Scientist: What surface of the target does the binder cover?

Colleague: A largely acidic patch of helices and a connecting loop on a putative Fis-like DNA-binding protein from Cellvibrionales. The binder is a nanobody, and numbering is sequential along each chain. The structures and all effects on binding are computed, not measured, with each outcome reflecting how a structure prediction model rates the interface.

Scientist: Here is the target: MRGEIGSVTTNTKGALKTAAEDAIRQFIETLDGEETSEFYNLVLAEVEEPLLRVVMEYTANNQSRAAAMLGLNRGTLRKKLRQYNLL

And the starting nanobody, our first baseline: QVQLAESGGGLVQAGGSLRLSCAASGRTSSIVEEGWFRQAPGKERDFVAGIIIAISKTYYADSVKGRFTITRDNYKNTLYLQMDSLKPEDTAVYYCKGIYYDSSIYRYQAVWGQGTLVTVSS

The predicted pose of the binder on its target:
Amino acid sequence: MRGEIGSVTTNTKGALKTAAEDAIRQFIETLDGEETSEFYNLVLAEVEEPLLRVVMEYTANNQSRAAAMLGLNRGTLRKKLRQYNLL
Amino acid sequence: QVQLAESGGGLVQAGGSLRLSCAASGRTSSIVEEGWFRQAPGKERDFVAGIIIAISKTYYADSVKGRFTITRDNYKNTLYLQMDSLKPEDTAVYYCKGIYYDSSIYRYQAVWGQGTLVTVSS
Repeated sequence: MRGEIGSVTTNTKGALKTAAEDAIRQFIETLDGEETSEFYNLVLAEVEEPLLRVVMEYTANNQSRAAAMLGLNRGTLRKKLRQYNLL
Repeated sequence: QVQLAESGGGLVQAGGSLRLSCAASGRTSSIVEEGWFRQAPGKERDFVAGIIIAISKTYYADSVKGRFTITRDNYKNTLYLQMDSLKPEDTAVYYCKGIYYDSSIYRYQAVWGQGTLVTVSS
């Protein structure tokens, strides 16, 4: 399938990895040389929120189905949904 | 896009307290991280404290840990810095910084406030 898209890139990474890497590189450019100590947590939050949002949409807000799809127990999923104001 | 405005700076005696505010306006829901930096005369701008908004995770420079507290009122889109046990070494211009995602150009952008002066007299 990869070879069918307009051959703009020979990158062997999947689309998600490529998009994440591009966004992360661009974010680092915004730091303009400033030190950061919480970049891991920032990046994970930026990825986790849309993951949960899309899965909740896909499952029509069914938390049990979403938890099963994500491989999380329902309590863990519900805690994360509250954290991101997705409830 | 996003604008930041600091307030609350002033003159205070060593050992005293001061609270800085940073009001965000514009597309504030796009802000992913905010923080405080400071620049003393003749020195580089140094990190003071920050917050990752989505997870409410706060973090501090070692020099202020235990004395300063960063908080954010997400309803008012206002960042605070409570500064206690102030020392003359804390004298600096304090800047609020935000990082937001500009969906119109698909890039993260940094924005800074104008700065507010804090003077700690001995």

What happens with I52T and I55D in its CDR2?

Colleague: Predicted binding is greatly reduced, and the mutant has no reliable placement. I52 packs against target N41 and L42, and I55 against target Q83 and Y84. Polar replacements probably suit those spots poorly.

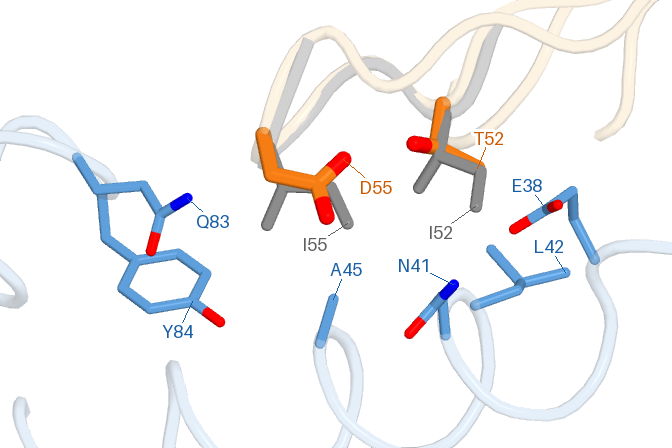
I52T and I55D laid onto the baseline pose near target N41, L42, Q83 and Y84, with old side chains gray, new ones orange and target residues blue. Here and below, any dashes link polar atoms that lie close in one sampled model; some don't hold up in repeat predictions, and the text doesn't count them.

Scientist: What about Y59K, R107H and A110P?

Colleague: Predicted affinity is far lower, and the pose is uncertain. The mutant gives up Y59's ring against target E38 and R107's salt bridge to target E29, while A110 only grazes the target. The effects can't be separated.

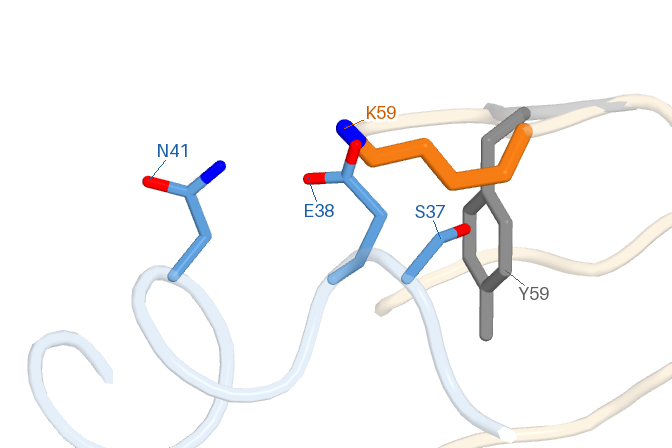
Y59K laid onto the baseline pose near target S37, E38 and N41.

Scientist: And E33R with Y59W?

Colleague: This pair is expected to enhance affinity and becomes the baseline. In CDR1, E33 only packs against target L42. R33 adds a salt bridge to target E34 and hydrogen bonds to T30 and the F27 backbone, so a positive charge seems to suit this acidic patch. W59 extends from target E38 to E34 and T36, and may also contribute.

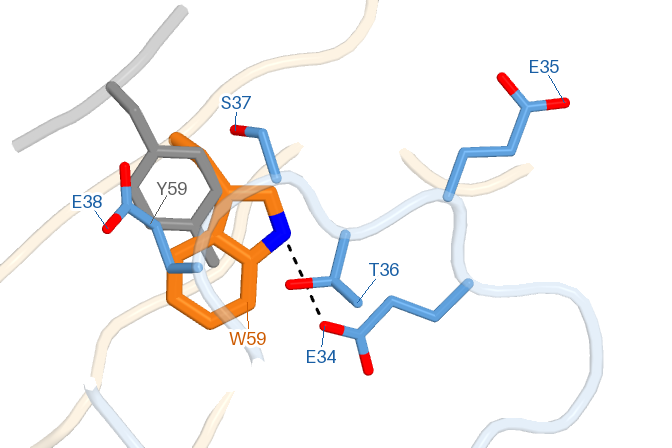
Y59W beside target E34, T36 and E38.

Scientist: How do I99L and Y108W in CDR3 fare?

Colleague: Predicted binding drops sharply. L99 still meets target T30, and W108 adds target T30 and E46 to the tyrosine's contacts. But the nanobody's R33 loses its hydrogen bonds and salt bridge, perhaps displaced by the bulkier ring.

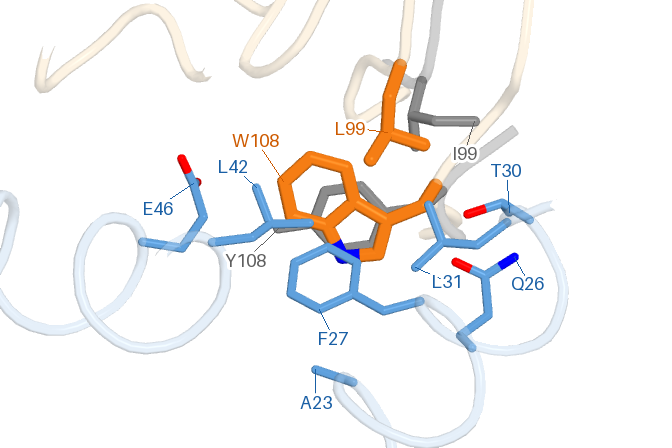
Y108W and I99L near target Q26, F27, T30 and E46.

Scientist: K57S with Y108H?

Colleague: That mutant is inferior by the score. S57 trades packing on target E38 for a hydrogen bond, as H108 does at target Q26. The new bonds may not make up for the smaller side chains.

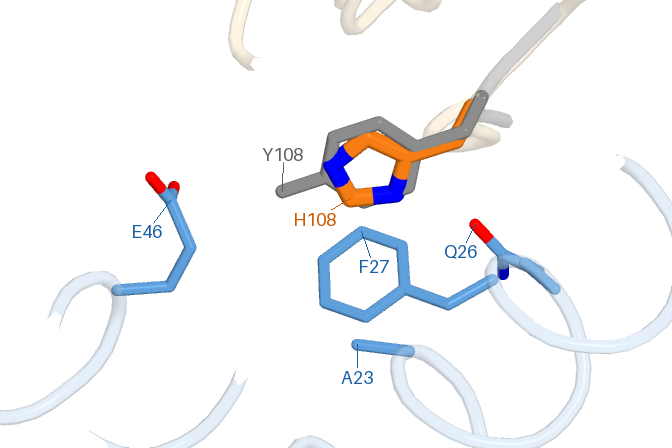
Y108H near target Q26 and F27.

Scientist: What do V32W and Y106T do?

Colleague: They are expected to reduce affinity greatly. W32 reaches beyond target E46 to F27 and L42, but the nanobody's R33 loses its bond to the target F27 backbone, which suggests crowding. Position 106 only brushes target Q26 either way.

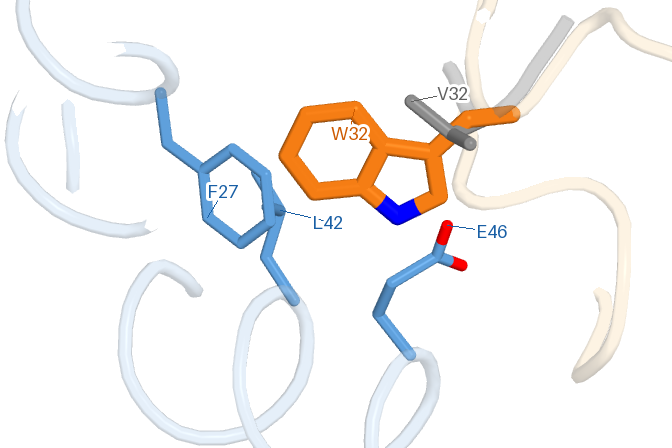
V32W among target F27, L42 and E46.

Scientist: And K57N with K97R?

Colleague: Predicted binding is improved, and both carry forward. N57 keeps the packing on target E38 and adds a hydrogen bond. R97 still bonds to the target's T30 and L31 backbone, but its salt bridge goes to E34 rather than D32, which now pairs with the nanobody's R45. Arginine's broad charged tip plausibly serves several partners well.

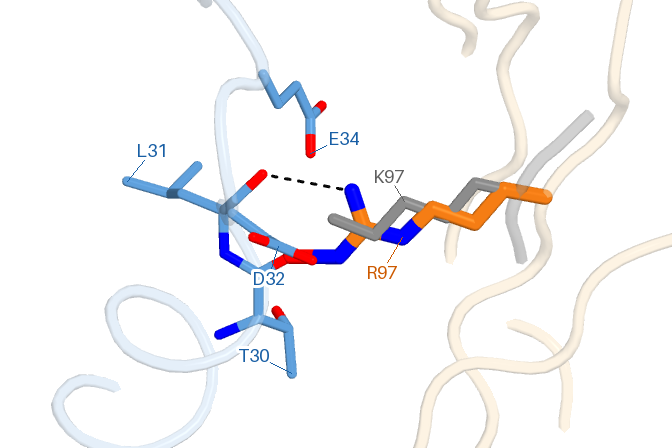
K97R near target T30, L31, D32 and E34.

Scientist: What about I55F and R97N?

Colleague: Predicted affinity is much lower. F55 adds a contact with target L44, but N97 has no lasting contact. Losing the arginine's reach and charge is the likelier cause.

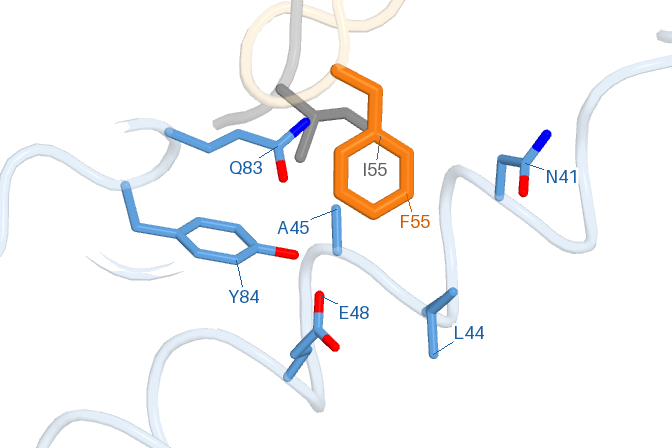
I55F near target N41, L44, A45 and Y84.

Scientist: I52F with R97M?

Colleague: The mutant is far inferior by the score and lacks a dependable pose. Methionine cannot reproduce R97's polar bonds, and phenylalanine may be too large for I52's place against target N41 and L42.

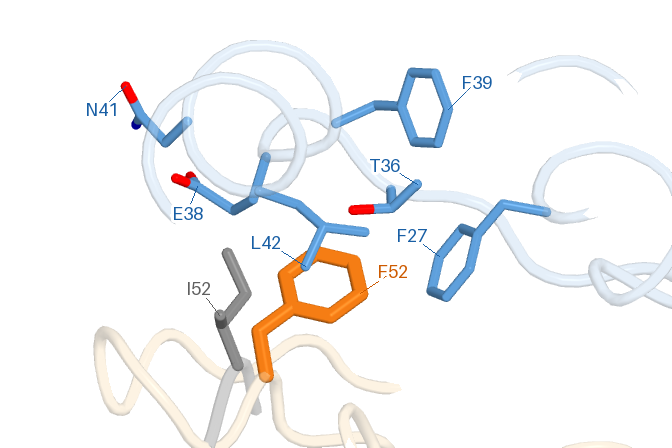
I52F near target N41 and L42.

Scientist: How about A54S, I55M and Y108I?

Colleague: Predicted binding falls a long way. S54 still meets target Y84, and I108 keeps the tyrosine's partners, but M55 loses target Q83 and Y84. That lost packing may matter, as may the missing ring at 108.

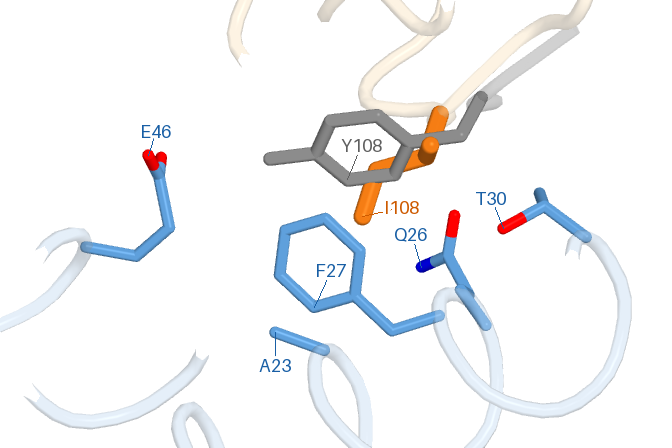
Y108I near target Q26 and F27.

Scientist: And I99L with Y106N?

Colleague: A large reduction in affinity is expected. L99 adds target F27 to its T30 contact, and position 106 stays marginal. The nanobody's R33 and F37 stop packing on target E34, but the local contacts offer no clear explanation.

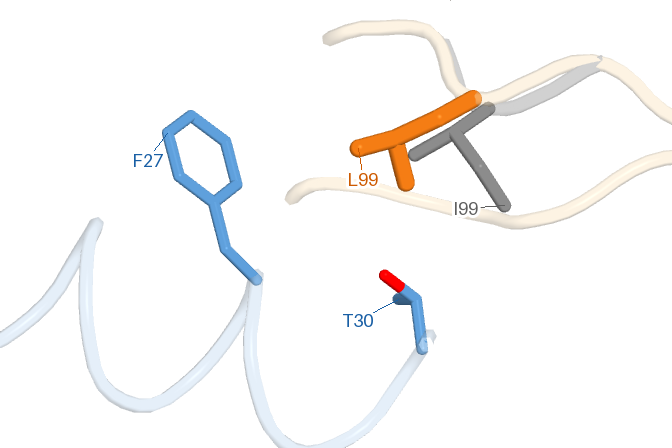
I99L beside target F27 and T30.

Scientist: What comes of I55L, R97I and Y106G?

Colleague: Predicted affinity is far lower, with no trustworthy pose. Isoleucine at 97 cannot form the salt bridge to target E34, a plausible cause, though the other substitutions may share the blame.

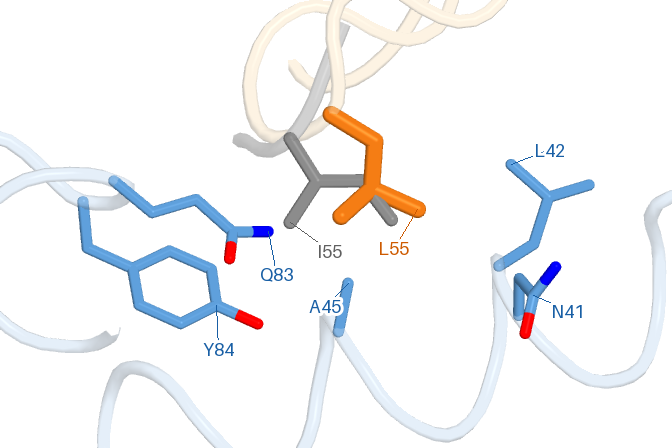
I55L near target N41, A45, Q83 and Y84.

Scientist: And S29D, A54S and W59Y?

Colleague: This mutant is superior by the score, so all three enter the baseline. The restored Y59 exchanges tryptophan's bond to the target E35 backbone for one to E34, and packs along E34, E35, T36 and E38. That fit may explain the gain, since position 29 makes no stable contact and 54 meets target Y84 either way, but no substitution is isolated.

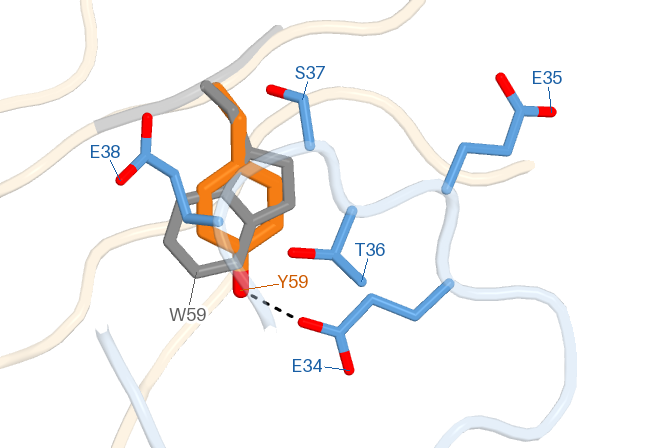
W59Y along target E34, E35, T36 and E38.

Scientist: What about R33Y with R97K?

Colleague: Predicted binding is strongly reduced. Y33 only skims target L42, forfeiting the arginine's salt bridge and hydrogen bonds. K97 keeps its bridge to target E34 but loses the L31 backbone. Position 33 looks like the greater loss.

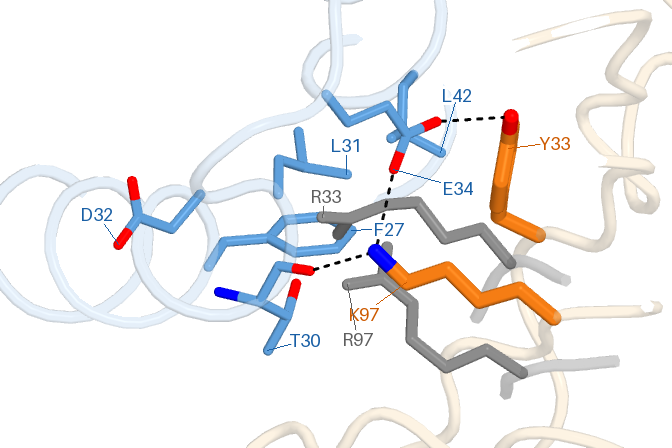
R97K and R33Y near target F27, T30, L31 and E34.

Scientist: R33H, I55L and Y59S?

Colleague: Together they are expected to reduce affinity steeply. H33 packs on target T36 and L42 without the arginine's polar bonds, L55 loses target Q83, and S59 swaps broad loop coverage for a bond to target S37. Each could contribute.

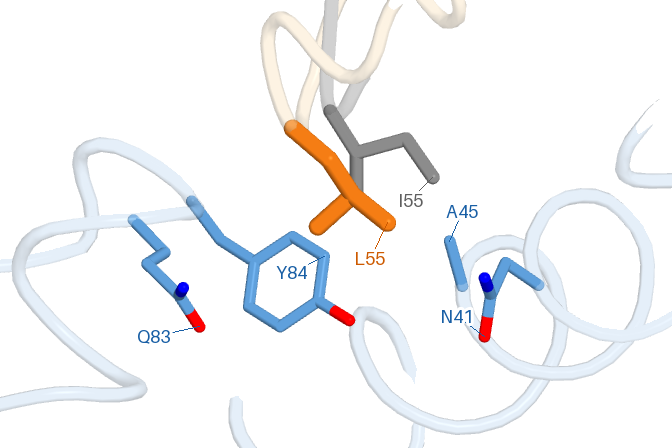
I55L near target N41, A45, Q83 and Y84.

Scientist: How do I52V, N57D and Y108L compare?

Colleague: They are far inferior by the score. V52 loses target E38, and D57 replaces a hydrogen bond to that glutamate with a nearby negative charge, probably repelling it. L108 no longer packs on target A23 or F27.

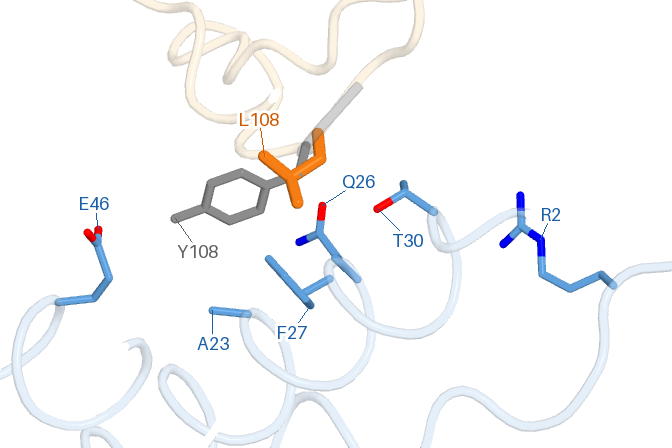
Y108L near target A23, Q26 and F27.

Scientist: And I55S with R107G?

Colleague: Predicted affinity is much lower. Neither small residue stays in contact, so I55's packing and R107's salt bridge to target E29 both disappear, apparently loosening two ends of the interface.

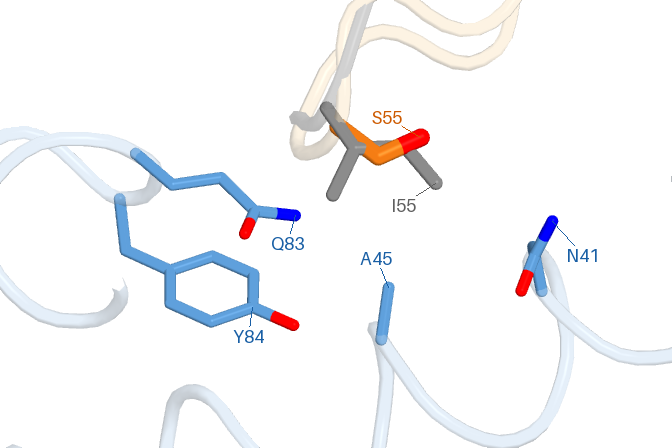
I55S near target N41, A45, Q83 and Y84.

Scientist: N57Y with R107V?

Colleague: Predicted binding is heavily reduced, and no convincing pose emerges. Valine cannot pair with target E29, and tyrosine may not fit where N57 bonds to target E38.

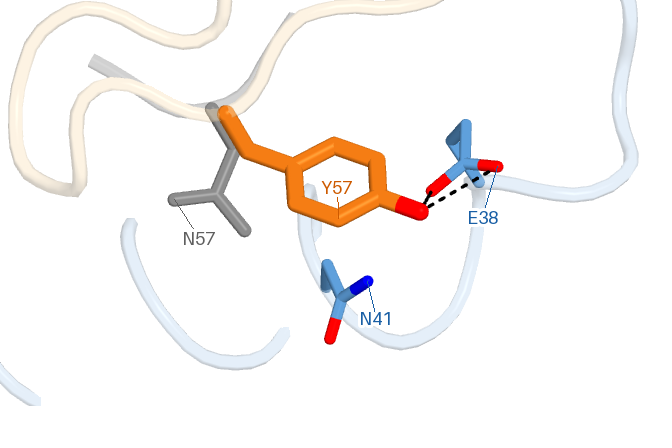
N57Y near target E38 and N41.

Scientist: What about S54D and Y59F?

Colleague: Predicted affinity is lower. D54 still meets target Y84 but sits close to the like charges of E46 and E49. F59 keeps the packing but lacks the hydroxyl to bond with target E34. Either could be responsible.

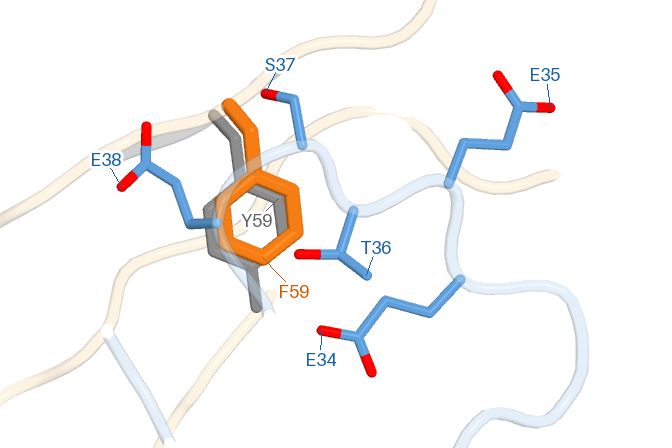
Y59F along target E34, E35, T36 and E38.

Scientist: Which design is best overall?

Colleague: The one carrying S29D, E33R, A54S, K57N and K97R, with tyrosine back at 59. It is far superior to the start by the score, and its interface is confidently predicted: QVQLAESGGGLVQAGGSLRLSCAASGRTDSIVREGWFRQAPGKERDFVAGIIISISNTYYADSVKGRFTITRDNYKNTLYLQMDSLKPEDTAVYYCRGIYYDSSIYRYQAVWGQGTLVTVSS

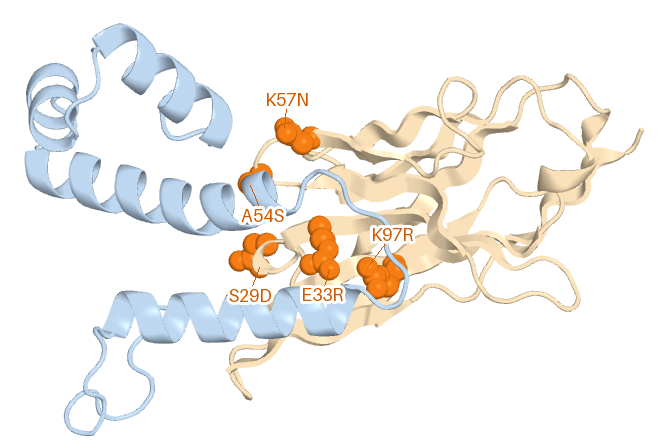
The final complex, target pale blue and nanobody pale orange, with side chains that differ from the start as orange spheres.

Scientist: So what does this target want from a binder?

Colleague: The predictions favor arginines at nanobody positions 33 and 97, sharing target E34 and bonding to nearby backbone, and at 107 opposite target E29. They favor tyrosine at 59 along the acidic loop and a neutral hydrogen-bonding asparagine at 57 beside target E38. Packing comes from the nanobody's isoleucines at 52, 55 and 99, and from Y108 against target A23, Q26 and F27.

They disfavor acidic residues at 54 or 57, extra bulk at 32 or 108, and shrinking the main contact residues, and they show that more contacts need not mean higher predicted affinity. Because every mutant combines substitutions, each preference remains an inference.